User: The target is a bacterial GIY-YIG domain-containing protein, possibly just one domain of it.

Its sequence is: MSQYYYVYIMGNSKPVLYIGVTSNLIKRIYEHKNKLVQGFTNQYNVNKLLYYEVFQNPNDAINREKQLKRWHREWKLNLIYKQNPNLNDLYKELI

The starting minibinder, 87 residues long, is: MELITKVGRYTARVVLAAAFHIDGKDKGRDGPVPVGTFRVTVTADDGNSAAYNIRQRVKDADNPTEADYIRARDMAIDVFRQKEAAQ

Structure prediction before any mutation:
Amino acid sequence: MSQYYYVYIMGNSKPVLYIGVTSNLIKRIYEHKNKLVQGFTNQYNVNKLLYYEVFQNPNDAINREKQLKRWHREWKLNLIYKQNPNLNDLYKELI
Amino acid sequence: MELITKVGRYTARVVLAAAFHIDGKDKGRDGPVPVGTFRVTVTADDGNSAAYNIRQRVKDADNPTEADYIRARDMAIDVFRQKEAAQ
């Protein structure tokens, strides 16, 4: 099996947005949802997967994560809304 | 442009969502790197479906090729298969 890398955006109901990168999207989102990781998503109850991108090159994923973290909130919301206008939790598609 | 193909038990719909140049150093060179984001919807013969934003390097951001679409398709199908295996 080929190895892929994921840059993802999580949100809560406000939404407060969190950007991350991982090689195992299902496991990482599960950890966030079940508060198994310390930090931002636990503190702000950020538990919905709103958007993700798939990469074959890990450096490209890391650079994309850095880029998105510097974006204005409105630009991130626009990116999410184009593909997920109802702000559905995409985790259900993964399991 | 839209590419719809069947690969085994999967039907894939590939649409280019965005293409542009970004700064990049992945090949040991400074300079613009052409990148495309492809929206790929994979549907299996049982009706299960998922959509992916495949972000990959392309040869020409102004004129992505059918090979770019096929590569995005194949990545999305592979991710879908890994999901099915994990159940």

Where do they meet?

Expert: The site centers on the target strand from Tyr51 to Phe55, which pairs with the binder's fourth strand. Around it lie the target's N-terminal Tyr4, a helix bearing Asp60 and Arg64, and residues toward the C-terminus. Every structure and outcome here reflects a computed view of the interface, not a laboratory measurement.

User: Binder Asp26, in strand 2, has no steady target contact. True or false: with p.Asp26Tyr, the binder no longer binds as well as the starting design.

Expert: False; it is predicted to bind about as well. Tyrosine finds no lasting partner either. Binder Ala51 loses its backbone hydrogen bond to target Tyr52 at no apparent cost, and the start remains the running best.

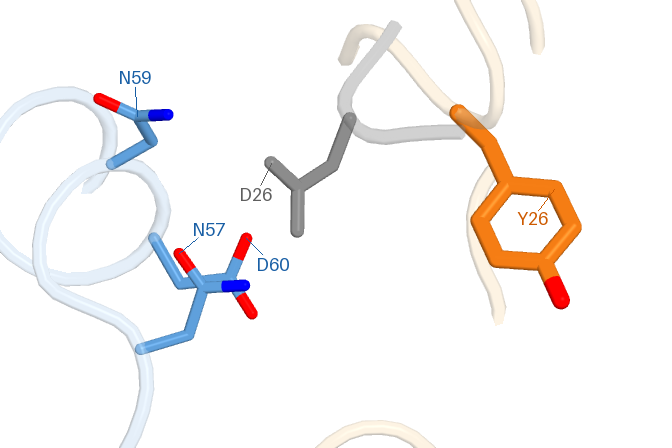
The p.Asp26Tyr replacement, with the old side chain gray, the new one orange, and target Asn57, Asn59 and Asp60 blue. These views use one predicted model apiece and draw its polar contacts as dashes; a bond that most other predictions lack is treated as absent in the text.

User: Should I expect p.Asp26Val, at the same unengaged position, to boost binding?

Expert: No, expect no real change. Valine also stays free of the target, suggesting that this side chain contributes little to the interface.

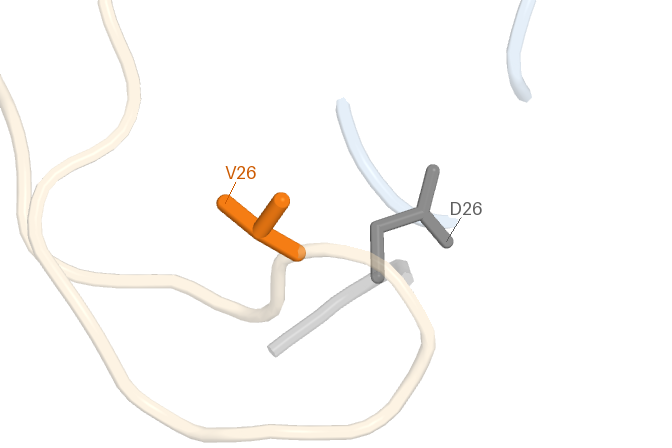
The p.Asp26Val replacement, with the old binder laid onto the new pose and no target residue near enough to draw.

User: Binder Asp78, in the helix, rests against target Tyr4 and hydrogen-bonds to it. Give a verdict on p.Asp78Trp: tighter, looser, or same binding?

Expert: Far looser, by prediction. The mutant cannot be placed reliably on the target, so its contacts are unknown. A bulky indole may simply not fit where the small carboxylate meets Tyr4.

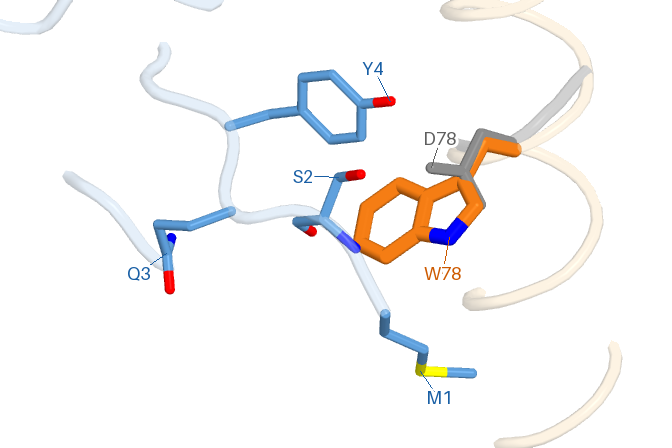
The p.Asp78Trp mutant laid onto the earlier pose, beside target Met1, Ser2, Gln3 and Tyr4.

User: Binder Arg29, in strand 3, has no stable target partner. True or false: p.Arg29Glu weakens binding.

Expert: False; modelled binding is about the same. Glutamate is equally unengaged, which may be why the charge reversal is tolerated. Elsewhere, binder Lys27 comes to touch target Asn63.

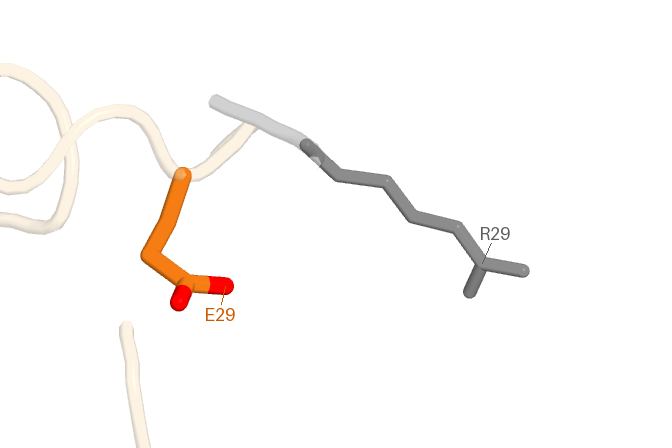
The p.Arg29Glu replacement, with no target residue close enough to show.

User: Binder Val35, also in strand 3, makes no consistent contact. Should I expect p.Val35Met to boost binding?

Expert: Yes, a boost is predicted, and this mutant becomes the running best. Methionine grazes target Phe55 and Asp60, while binder Ala51 loses its backbone hydrogen bond to target Tyr52. The longer, flexible side chain may fill space at the interface edge, though such light contacts are only a partial explanation.

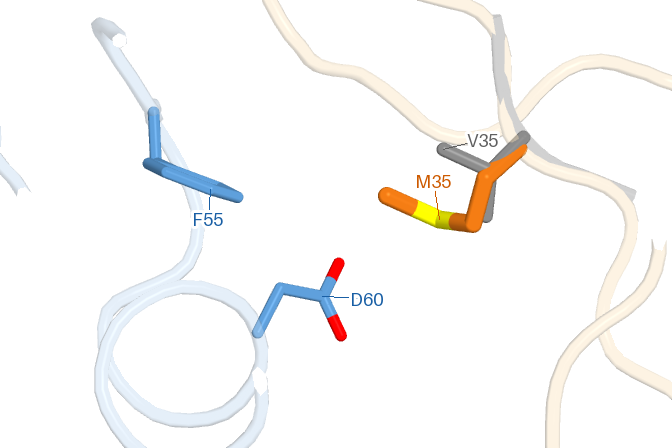
The p.Val35Met replacement beside target Phe55 and Asp60.

User: Binder Tyr52, in strand 4, lies against target Tyr52 and Val54. Is binding with p.Tyr52Val tighter, looser, or the same?

Expert: About the same in the prediction, so tyrosine stays. Valine touches both target residues, suggesting that the ring is dispensable, although binder Asn53 loses its hydrogen bond to the backbone of target Tyr52.

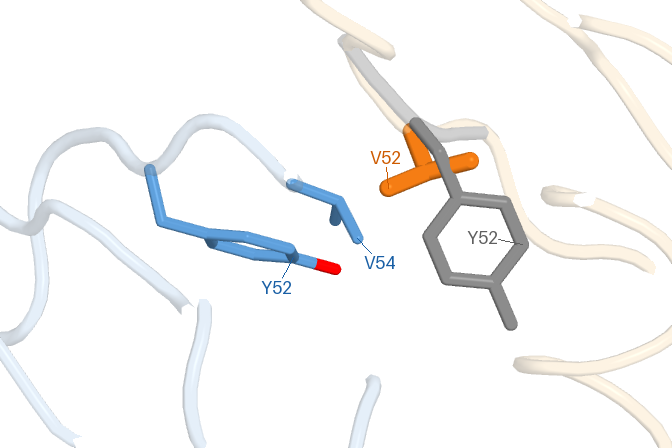
The p.Tyr52Val replacement with target Tyr52 and Val54.

User: Binder Arg57, in strand 4, leans on target Asp60 and forms a salt bridge with it. True or false: with p.Arg57Trp, the binder no longer binds as well as the running best.

Expert: True, it is predicted to bind far less well. Tryptophan holds no steady contact, the pose shifts, and binder Lys83 loses its hydrogen bond to the backbone of target Glu93. Giving up the salt bridge with nothing in return is a likely cause.

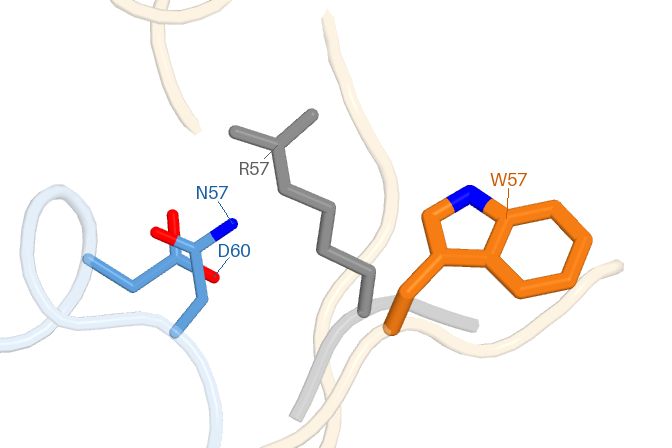
The p.Arg57Trp replacement with target Asn57 and Asp60.

User: Should I expect a boost from p.Arg57His, which puts a smaller ring in place of that salt-bridging arginine?

Expert: No, expect a steep decline. Histidine also fails to engage the target. Shorter than arginine and mostly neutral, it probably leaves target Asp60 without a charged partner.

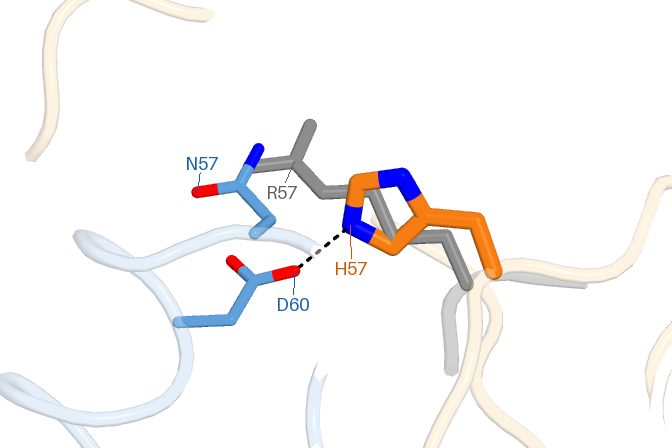
The p.Arg57His replacement with target Asn57 and Asp60.

User: Binder Arg55, in strand 4, pairs backbone to backbone with target Val54 and touches Phe55 and the like-charged Arg64. Give a verdict on p.Arg55Thr: tighter, looser, or same?

Expert: Tighter, as modelled, so it joins Met35 in the running best. Threonine keeps the backbone pairing and Phe55 contact, and sits against target Glu53, hydrogen-bonding to it. In binder strand 2, Phe20 now meets target Arg64, Ile22 meets target Asp60, and His21 makes a backbone hydrogen bond to target Gln67. Removing bulk and positive charge near Arg64 plausibly lets that strand settle in, and threonine's branched shape suits strands.

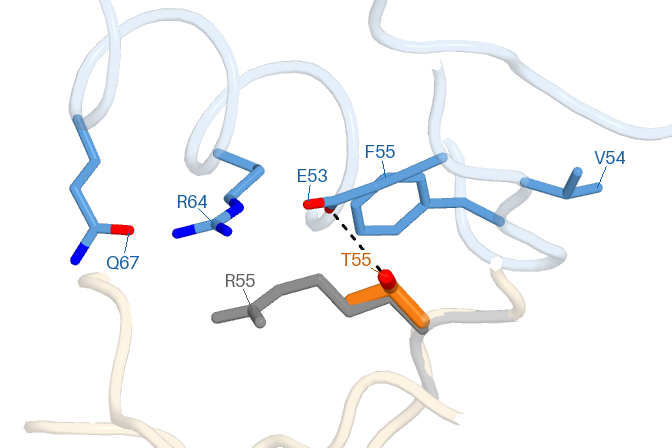
The p.Arg55Thr replacement among target Glu53, Val54, Phe55, Arg64 and Gln67.

User: Binder Met75, in the helix, nestles among target Tyr4, Val54, Phe55 and Gln56. True or false: p.Met75Val binds less well than the running best.

Expert: False; computed binding is about level, and methionine stays. The shorter valine reaches only Tyr4 and Gln56, so the other contacts seem to add little.

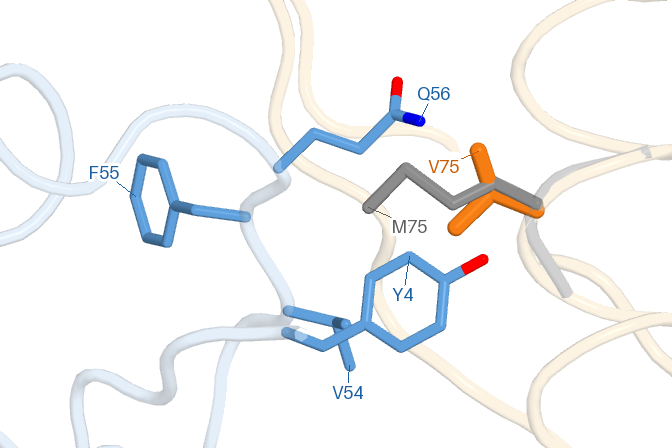
The p.Met75Val replacement with target Tyr4, Val54, Phe55 and Gln56.

User: In the running best, binder Tyr52 only brushes target Tyr52. Should I expect p.Tyr52Ile to boost binding?

Expert: No, expect essentially no change. Isoleucine lightly contacts target Tyr52 and Val54. Like valine, it suggests that this position accepts various hydrophobic shapes.

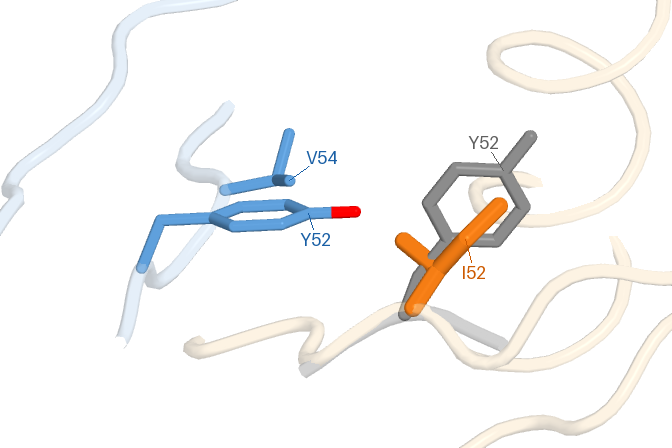
The p.Tyr52Ile replacement with target Tyr52 and Val54.

User: Binder Ile54, in strand 4, presses against target Val54. What is the verdict on p.Ile54Leu: tighter, looser, or same?

Expert: Much the same, by prediction. Leucine keeps that contact, presumably because it offers a similar amount of nonpolar surface.

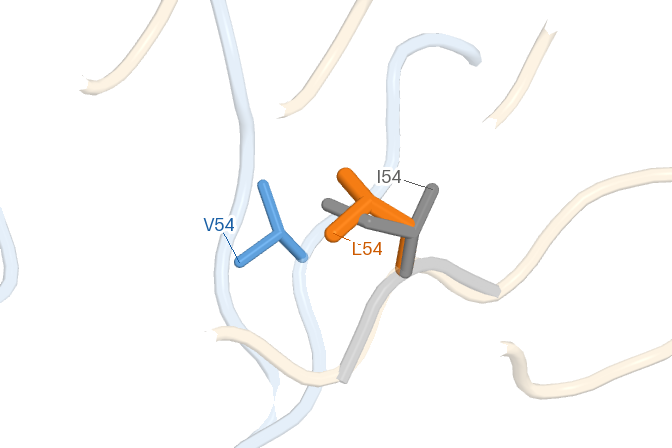
The p.Ile54Leu replacement beside target Val54.

User: Binder Lys83, in the helix, hydrogen-bonds to the backbone of target Glu93. True or false: binding suffers with p.Lys83Tyr.

Expert: False; predicted binding holds about steady. Tyrosine bonds to the backbone of target Ile95 instead, apparently an even trade.

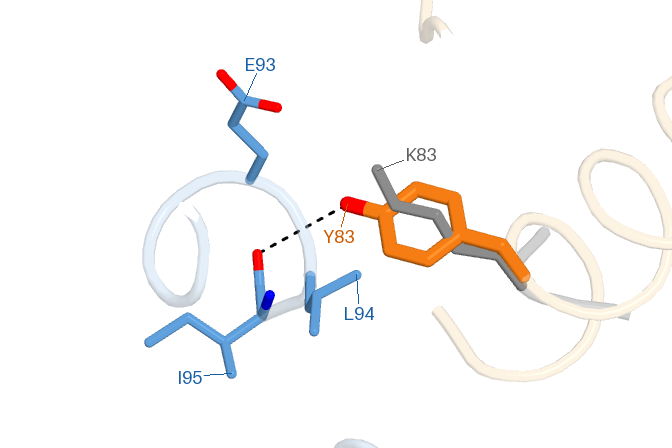
The p.Lys83Tyr replacement with target Glu93, Leu94 and Ile95.

User: Binder Arg57 still touches target Asp60 and makes its salt bridge. Should I expect p.Arg57Glu to boost binding?

Expert: No, expect about the same binding, so arginine stays. Glutamate only skims Asp60, but binder Lys27 now contacts that aspartate and forms a salt bridge with it, while binder Asp23 loses its bridge to target Arg70. Lys27 may be compensating, which it does not do in the tryptophan or histidine mutants. Those also lack Thr55, so the comparison is imperfect.

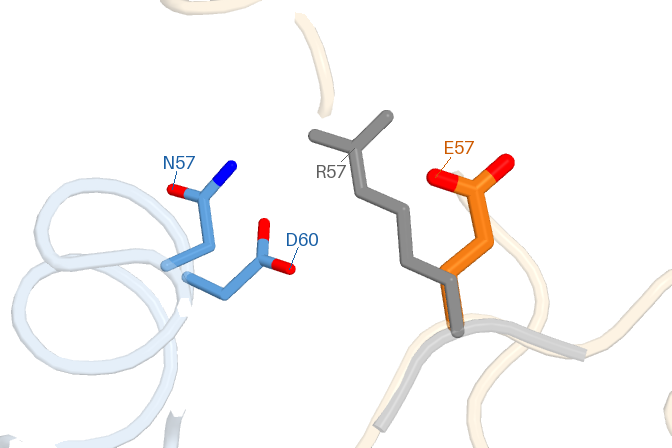
The p.Arg57Glu replacement with target Asn57 and Asp60.

User: Binder Arg39, in strand 3, lies along target Gln83 and hydrogen-bonds to it. Give a verdict on p.Arg39Lys: tighter, looser, or same?

Expert: Roughly the same, as computed. Lysine retains only a faint contact with Gln83, hinting that the hydrogen bond matters little.

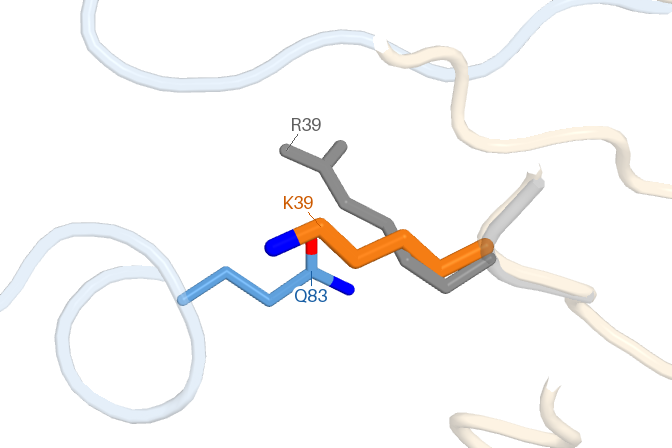
The p.Arg39Lys replacement beside target Gln83.

User: Binder Lys83 still bonds to the backbone of target Glu93. True or false: p.Lys83Arg falls short of the running best.

Expert: False; it is expected to bind about as well. Arginine keeps that bond, touches target Leu94 and bonds to its backbone too. Chain ends are often mobile, which may limit the value of extra contacts there.

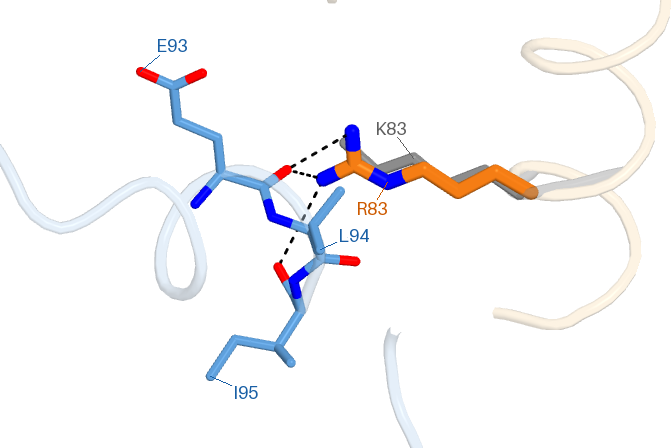
The p.Lys83Arg replacement with target Glu93, Leu94 and Ile95.

User: Should I expect a boost from p.Arg39Ser, which shortens the side chain that hydrogen-bonds to target Gln83?

Expert: No, expect no appreciable change. Serine scarcely reaches Gln83, so neither length nor positive charge seems necessary here.

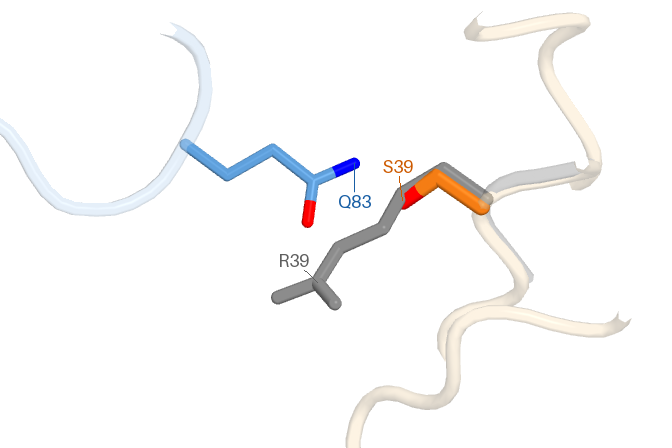
The p.Arg39Ser replacement beside target Gln83.

User: Binder Thr55 hydrogen-bonds to target Glu53, contacts it and Phe55, and pairs with the Val54 backbone. Is p.Thr55Tyr tighter, looser, or the same?

Expert: Much looser in the prediction. Tyrosine keeps the packing and backbone pairing, but now touches target Arg64 and hydrogen-bonds to it instead of Glu53. Binder His21 loses its bond to target Gln67, and binder Ile22 loses contact with Arg64. Like arginine, this large residue probably obstructs binder strand 2.

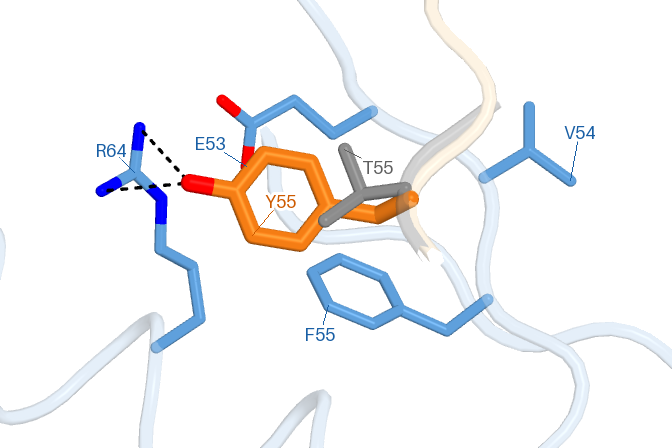
The p.Thr55Tyr replacement among target Glu53, Val54, Phe55 and Arg64.

User: Binder Asn53, in strand 4, touches target Glu53 and hydrogen-bonds to target Gln83 and the backbones of target Tyr52 and Val54. True or false: with p.Asn53Trp, the binder no longer matches the running best.

Expert: False; modelled binding is comparable. Tryptophan spreads over target Tyr51, Tyr52, Glu53, Gln83 and Leu90, keeping the Val54 and Gln83 bonds. The Tyr52 bond disappears, as does binder Arg39's packing against Gln83, so gains and losses may cancel.

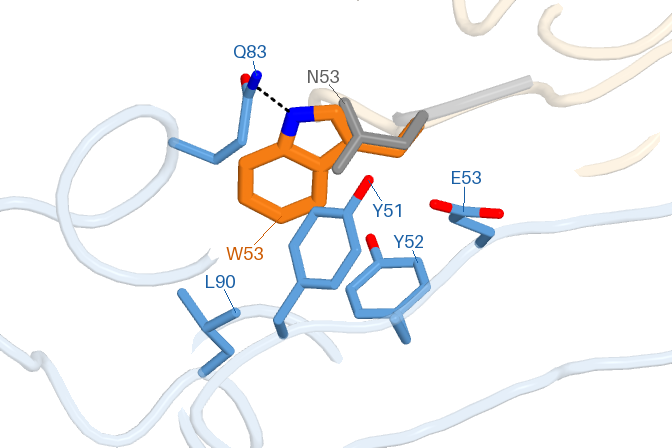
The p.Asn53Trp replacement among target Tyr51, Tyr52, Glu53, Gln83 and Leu90.

User: Which design comes out best overall, and what does this target want?

Expert: The best is p.Val35Met/p.Arg55Thr, which has a confidently modelled interface and is predicted to bind far better than the start.

Its sequence is: MELITKVGRYTARVVLAAAFHIDGKDKGRDGPVPMGTFRVTVTADDGNSAAYNITQRVKDADNPTEADYIRARDMAIDVFRQKEAAQ

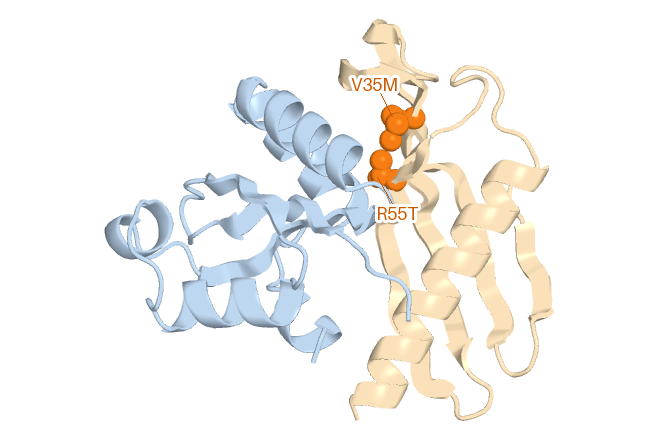
The whole final complex, with the target pale blue, the binder pale orange, and binder Met35 and Thr55 as orange spheres.

The predictions favor a binder strand paired with target Val54 through the backbones of positions 53 and 55. At 55 they favor small, uncharged threonine, which bonds to target Glu53 and seems to leave room for binder residues 20 to 23 along the target helix. Methionine is preferred to valine at binder position 35. Target Asp60 appears to want a positive partner, normally binder Arg57, though Lys27 may substitute. The binder helix gathers around target Tyr4, with small, polar Asp78 worth keeping.

Binder positions 52, 54 and 75 accept the hydrophobic alternatives tried, and 26, 29, 39, 53 and 83 tolerate their replacements without predicted gain, even where contacts are added. The predictions disfavor arginine or tyrosine at 55, tryptophan at 78, and replacements at 57 that leave target Asp60 without a salt bridge.